The binder covers a mostly helical surface of its target, a SLATT domain-containing protein from Streptomyces. This surface combines a largely hydrophobic N-terminal helix with neighbouring helices that mix nonpolar and charged side chains. Against it lies a 72-residue minibinder, two helices joined by a loop.

Target sequence: MATQIFTLVSVLVGALTSYFATTATERANFRGEMTTRWDERKLDTYIEYLTCTKRIHRAAMAAGRARDQGGDTVYALNEMEENENRRSILFETFFLLSNEKAATAAHAANQRTWELLTAAQIPTSGVAELPSMPVVEALNVLHEAARSDLTISSSIPVR

Starting binder: SREEEIEEVEEIIEELEAILEFAEDNLEGMADDVIDGNNPELTKLYAAFWSAYRELRKIYNSEKAKLAALKS

Here is the predicted structure of the unmutated complex.
Amino acid sequence: MATQIFTLVSVLVGALTSYFATTATERANFRGEMTTRWDERKLDTYIEYLTCTKRIHRAAMAAGRARDQGGDTVYALNEMEENENRRSILFETFFLLSNEKAATAAHAANQRTWELLTAAQIPTSGVAELPSMPVVEALNVLHEAARSDLTISSSIPVR
Amino acid sequence: SREEEIEEVEEIIEELEAILEFAEDNLEGMADDVIDGNNPELTKLYAAFWSAYRELRKIYNSEKAKLAALKS
């Protein structure tokens, strides 16, 4: 027991220490890279979609923590549902505006988000049962695909 | 004794609550930075942090259940 806890805390502290050292020099500025009105609409759609999905992730995790602590999940689940409704609407616009790579990444992000949302709705799901990492990974892939799409979005299709 | 076992479990729970609160204070910011960045090293560090947090949460839940049983 004590050795197991010590090992896990060592991993926590080590990972966090390395994280802070790594972030001291690097941060992406997604919004500052775009220059056209067409790019602005597309950029806003990407940001709104990512923001809604991040809020779903946060709300799902909050529901799991509330269950672990014997607390009420109503607020967290309502926030989750509201952002899922908005995300589904935003995806329609996103799909029309995105290239194939970004659309594929968004579809994968949708799948992982639905898995998380479904798990969070199970009345016995605490944090340990929630598939957080697949969502975070899928959203990073989407963020990178969106960055690539926006930097070349003004290219004229070839014949 | 049962009283000694209760005290030992309560001490472990108190330590885990502090550790879990510390971890939880950092999780959302780390997740946002991984999502918004293009650094696979941050992704690896978050994965390790998340995995350790999840295992500590499981231990906490088990000790809470053990305490409830000892007090019933």
């Amino acid at each position: 027991m004590a050795t197991q806890i010590f090992t896990l805390v060592s991993v926590l502290v080590g990972a966090l220490t390395s994280y802070f050292a790594t972030t001291a020099t690097e941060r992406a500025n997604f919004r500052g890279e775009m220059t056209t009105r067409w790019d602005e609409r597309k950029l806003d759609t990407y940001i709104e979609y990512l923001t809604c999905t991040k809020r779903i992730h946060r709300a799902a995790m909050a529901a799991g923590r509330a269950r672990d602590q014997g607390g009420d999940t109503v607020y967290a689940l309502n926030e989750m549902e509201e952002n899922e409704n908005r995300r589904s609407i935003l995806f329609e616009t996103f799909f029309l505006l995105s290239n194939e790579k970004a659309a594929t990444a968004a579809h994968a992000a949708n799948q992982r988000t639905w898995e998380l949302l479904t798990a969070a709705q199970i009345p016995t799901s605490g944090v340990a049962e929630l598939p957080s990492m697949p969502v975070v990974e899928a959203l990073n892939v989407l963020h990178e695909a969106a960055r690539s799409d926006l930097t070349i979005s003004s290219s004229i299709p070839v014949r | 004794s049962r009283e000694e076992e209760i005290e030992e479990v309560e001490e472990i729970i108190e330590e885990l609550e502090a550790i879990l609160e510390f971890a939880e204070d950092n999780l959302e910011g780390m997740a946002d930075d991984v999502i918004d960045g293009n650094n696979p090293e941050l992704t690896k560090l978050y994965a390790a942090f998340w995995s350790a947090y999840r295992e500590l949460r499981k231990i906490y839940n088990s000790e809470k259940a053990k305490l409830a049983a000892l007090k019933s």

All structures and outcomes here are computed predictions, untested by experiment. Each mutant is compared with its parent, the best design so far, and every swap is in the binder.

## Mutant 1: The first helix

We begin with F22->I + N26->Y + I35->V. F22 and N26 touch target L16, while I35 rests against target K54, V136 and L139.

Predicted binding is essentially unchanged, so the parent stays. I22 loses its contact, Y26 adds target F20, and V35 keeps the same partners. Losses and gains may cancel.

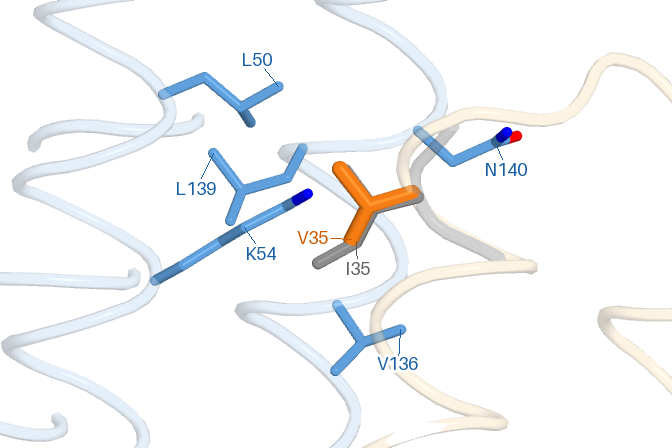
I35->V beside target K54, V136 and L139, with the old side chain gray, the new one orange and target residues blue. These views use one predicted model apiece and draw its polar contacts as dashes; a bond that most other predictions lack is treated as absent in the text.

## Mutant 2: Two charges and a ring

In D36->S + F49->Y + R57->G, the original D36 and R57 form salt bridges with target K54 and D68, respectively. F49 lies on target L12, A15 and L16.

The set is predicted to diminish binding greatly, and no reliable bound arrangement emerges. Lost charge pairs or a hydroxyl in a greasy patch could be responsible.

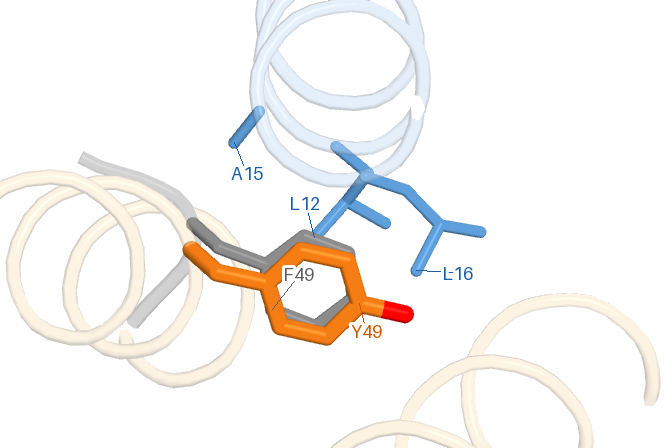
F49->Y beside target L12, A15 and L16.

## Mutant 3: A shorter acid

E21->D shortens a side chain with no lasting target contact.

Modelled binding holds level, and the swap is not kept. D21 makes no lasting contact either, which probably explains the tolerance, though binder N61 loses its hydrogen bond to target D68.

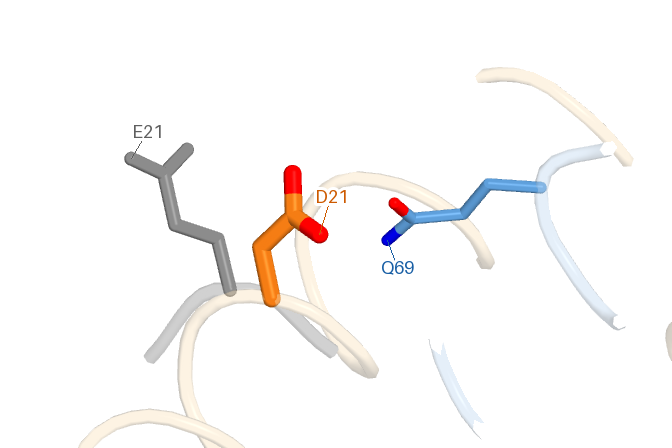
E21->D with target Q69.

## Mutant 4: Two positive charges

Next comes I19->R + E28->K. I19 touches target V9, and E28 forms salt bridges with target R58 and R65.

Binding is predicted to diminish sharply, and the binder cannot be placed with confidence. Plausible causes are a charge at a hydrophobic contact and a lysine facing two arginines.

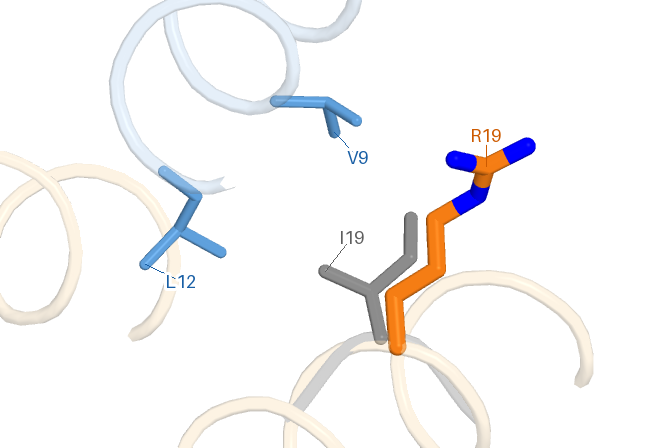
I19->R, laid onto the parent's pose, beside target V9 and L12.

## Mutant 5: The second helix

L45->A + R54->K changes a leucine lying against target S18 and Y19 and an arginine touching target A128.

The pair is predicted to boost binding and becomes the parent. A45 retains target Y19, and K54 retains target A128. Binder E24 and D25 gain salt bridges to target R65, while some other contacts disappear. The binder may settle differently, but neither swap can be credited alone.

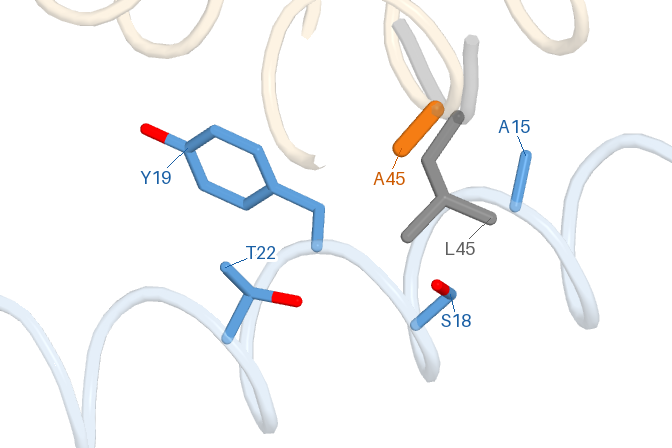
L45->A beside target S18 and Y19.

## Mutant 6: In and around the loop

V34->M + N38->R + W50->A alters the contacts of V34 with target V136 and of N38 with target H143. W50 spans target M61, V127, S132 and M133.

Predicted binding diminishes severely, leaving no trustworthy model of the complex. Removing the broad tryptophan ring is a likely cause, though the two larger side chains may also interfere.

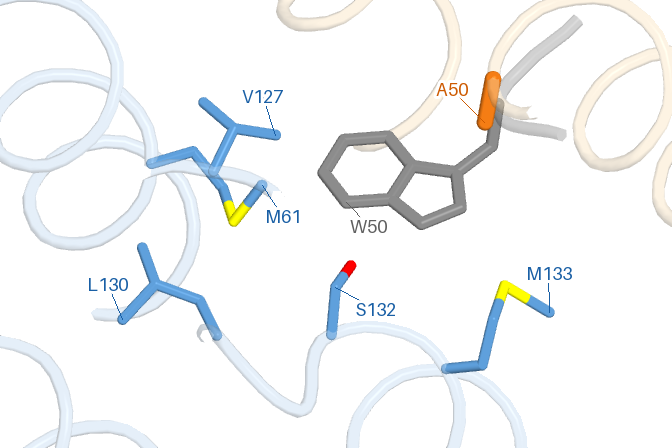
W50->A among target M61, V127, S132 and M133.

## Mutant 7: Two nonpolar replacements

Before N26->F + I59->L, N26 touches target L16, and I59 meets target M1, Q4 and I5.

The prediction shows no appreciable change in binding, and the parent stands. F26 adds target F20, while L59 loses target I5. Again, reaching target F20 brings no evident net benefit.

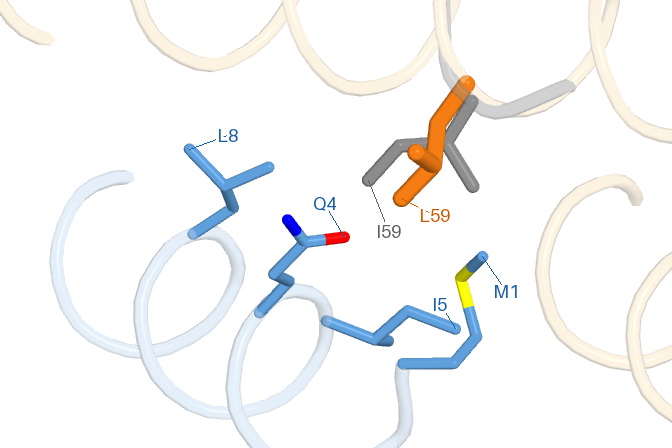
I59->L beside target M1, Q4 and I5.

## Mutant 8: Size and charge

In L42->V + A52->G + E63->K, L42 starts against target Y19, T22 and T23, and A52 against target V11 and L12. E63 only grazes target M1.

Together they are predicted to diminish binding strongly. V42 loses target T23, G52 makes only faint contact, and K63 has no stable partner. Thinner packing and glycine's tendency to destabilize helices may both contribute.

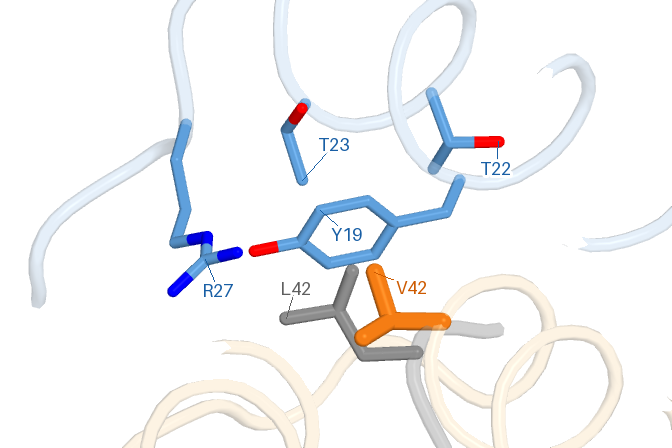
L42->V beside target Y19, T22 and T23.

## Mutant 9: A loop residue

N38->G removes a loop side chain that leans on target H143.

This single swap is predicted to boost binding greatly and is carried forward. G38 only brushes target N140 and H143, but binder I35 gains a backbone hydrogen bond to that histidine. Glycine allows unusual backbone angles, which may let the turn fit better.

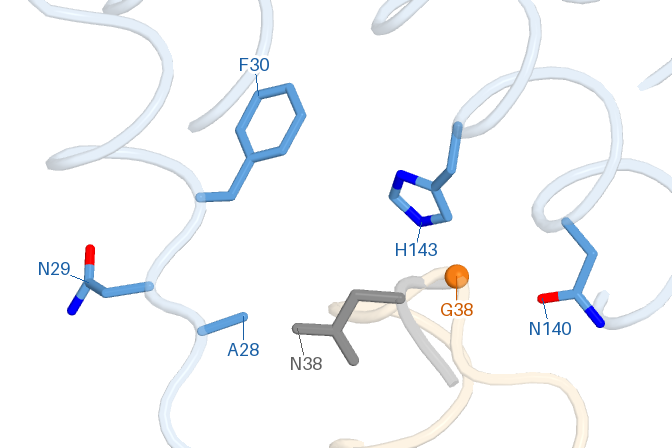
N38->G near target N140 and H143.

## Mutant 10: One aromatic for another

W50->Y replaces the ring that covers target M61, V127, S132 and M133.

The swap is predicted to diminish binding and is dropped. Y50 hydrogen-bonds to the backbone of target V127 and L130 but loses target M133. Broad packing seems to be worth more here than added hydrogen bonds.

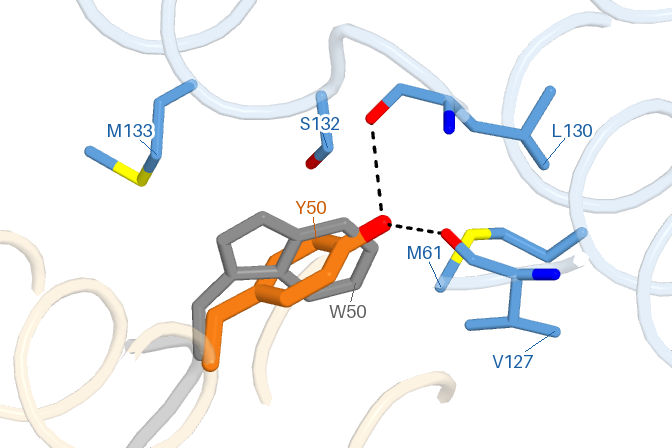
W50->Y among target M61, V127, L130, S132 and M133.

## Mutant 11: Along the first helix

E24->D + G29->P + V34->A follows. E24 pairs with target R65 but sits near the like-charged target D68. G29 skims target Y19, and V34 touches target V136.

The trio is predicted to boost binding, making it the new parent. D24 keeps the salt bridge without the close like charge, P29 still skims its neighbour, and A34 adds a backbone hydrogen bond to target N140. Binder E28 and Y46 gain hydrogen bonds to target H57, although binder D25 and E28 lose salt bridges. Reduced repulsion or a stiffer backbone may help, but the effects cannot be separated.

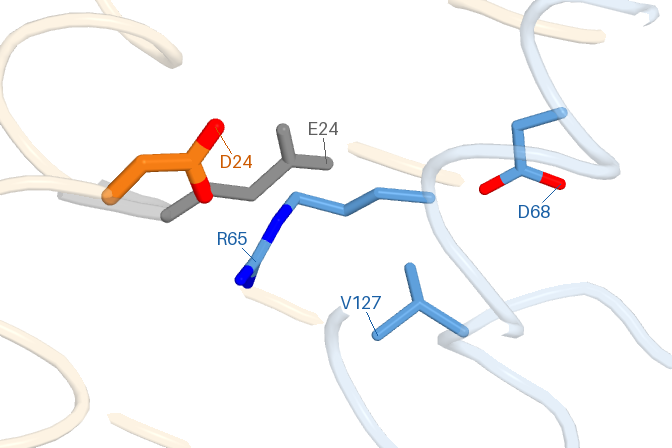
E24->D near target R65 and D68.

## Mutant 12: Polar groups for rings

Y46->Q + W50->D changes two neighbouring aromatics. Y46 hydrogen-bonds to target H57 and S132 and lies on target M133 and V136, while W50 covers its patch around target M61 and V127.

Binding is predicted to diminish steeply. Q46 retains only target M133, and D50 hydrogen-bonds to target S132 but loses target M61 and V127. Smaller polar groups probably cannot cover this mostly nonpolar surface.

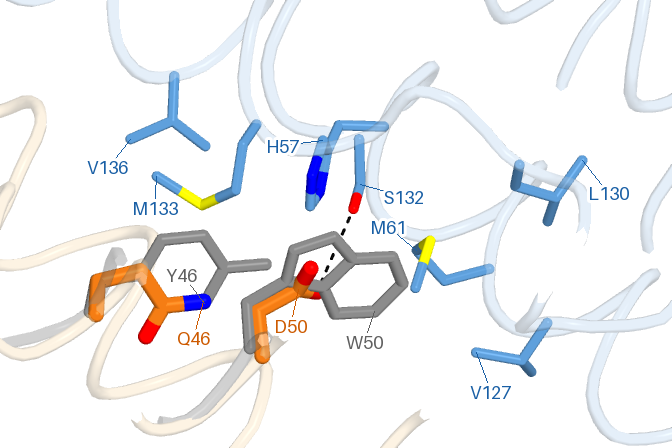
Y46->Q + W50->D among target H57, M61, S132, M133 and V136.

## Mutant 13: Loop and second helix

In G37->S + W50->Y + R57->N, G37 lightly touches target N140 and H143, and W50 sits as before. R57 pairs with target D68 and contacts target V127 and the like-charged R65.

This combination greatly diminishes predicted binding. S37 gains a backbone hydrogen bond to target H143, Y50 again loses target M133, and N57 lacks the salt bridge. The drop exceeds that of W50->Y alone, suggesting further costs, although the parents differ.

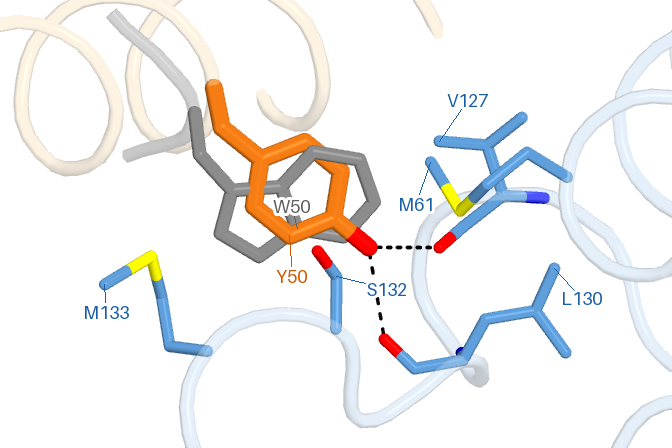
W50->Y beside target M61, V127, S132 and M133.

## Mutant 14: Position 26

N26->A trims a side chain resting on target L16.

Expected binding stays about the same, so the parent is retained. A26 hardly reaches that leucine, and binder D24 loses its salt bridge. Position 26 appears tolerant of both small and aromatic residues.

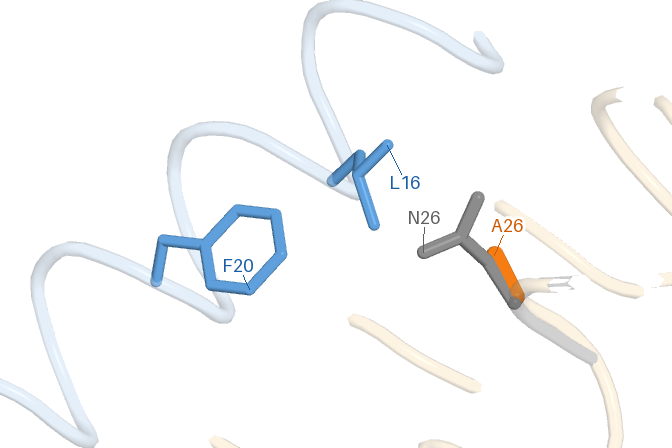
N26->A beside target L16 and F20.

## Mutant 15: Position 54

K54->Y puts a ring where the binder's lysine touches target A128.

The swap is predicted to diminish binding by a wide margin. Y54 keeps the contact, while binder L27, A34 and T43 lose packing against target M61, V136 and N140, respectively. Local contacts do not explain the drop, though a flexible, positive side chain may matter here.

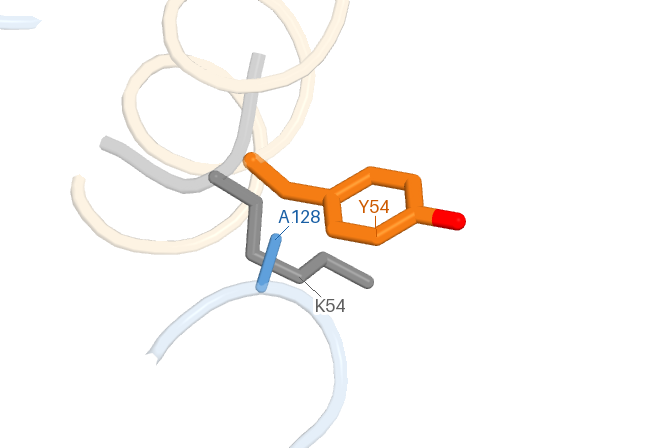
K54->Y beside target A128.

## Mutant 16: Both helices

With F22->I + D33->E + T43->L, the outgoing F22 touches target L16, while D33 and T43 hydrogen-bond to target Y19 and N140, respectively.

Predicted binding diminishes, and the parent remains. I22 scarcely reaches target L16, E33 lies against target Y19 and T23, and L43 meets target M133. The new packing may not repay the lost hydrogen bonds.

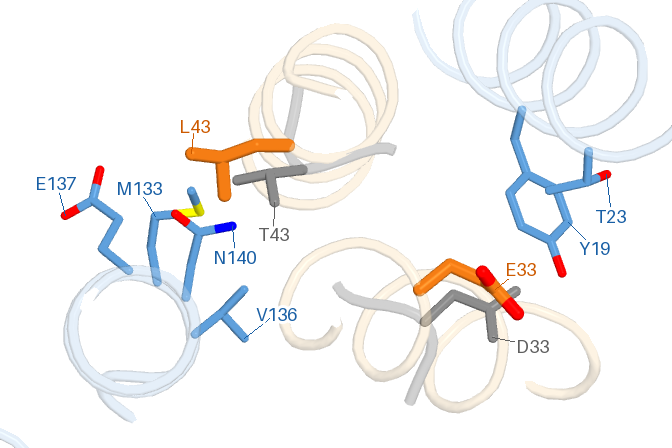
D33->E + T43->L near target Y19, T23, M133 and N140.

## What the predictions favor

The best design is mutant 11, carrying E24->D + G29->P + V34->A + N38->G + L45->A + R54->K. Together these swaps are predicted to boost binding greatly over the start, with a confidently modelled interface.

Final binder: SREEEIEEVEEIIEELEAILEFADDNLEPMADDAIDGGNPELTKAYAAFWSAYKELRKIYNSEKAKLAALKS

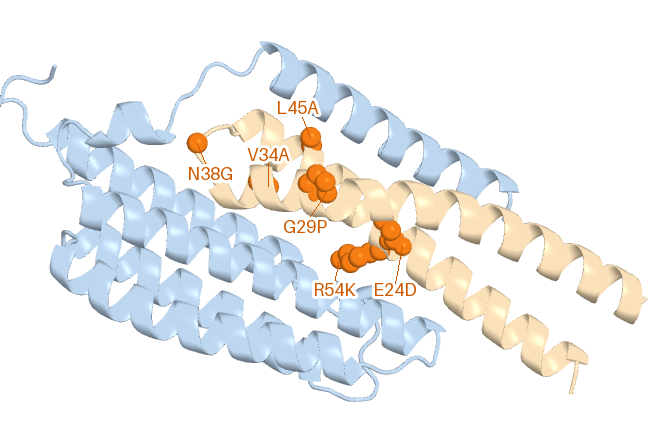
The final complex, with the target pale blue, the binder pale orange and side chains that differ from the start as orange spheres.

The predictions favor a broad aromatic at binder position 50, with tryptophan preferred to tyrosine, working beside Y46 to cover target M61, V127, M133 and V136. Nonpolar binder residues I19, L42, F49, A52 and L56 line the target's N-terminal helix. Around this core, binder D24, D36 and R57 pair with target R65, K54 and D68, respectively, and binder D33 and T43 supply hydrogen bonds.

Single swaps give the clearest support for the binder's W50, for glycine at loop position 38, and for lysine over tyrosine at 54, while positions 21 and 26 look permissive. Combined swaps suggest, less directly, what to avoid: charges on hydrophobic patches, thinner packing at 42 and 52, and removal of the charges at 36 and 57.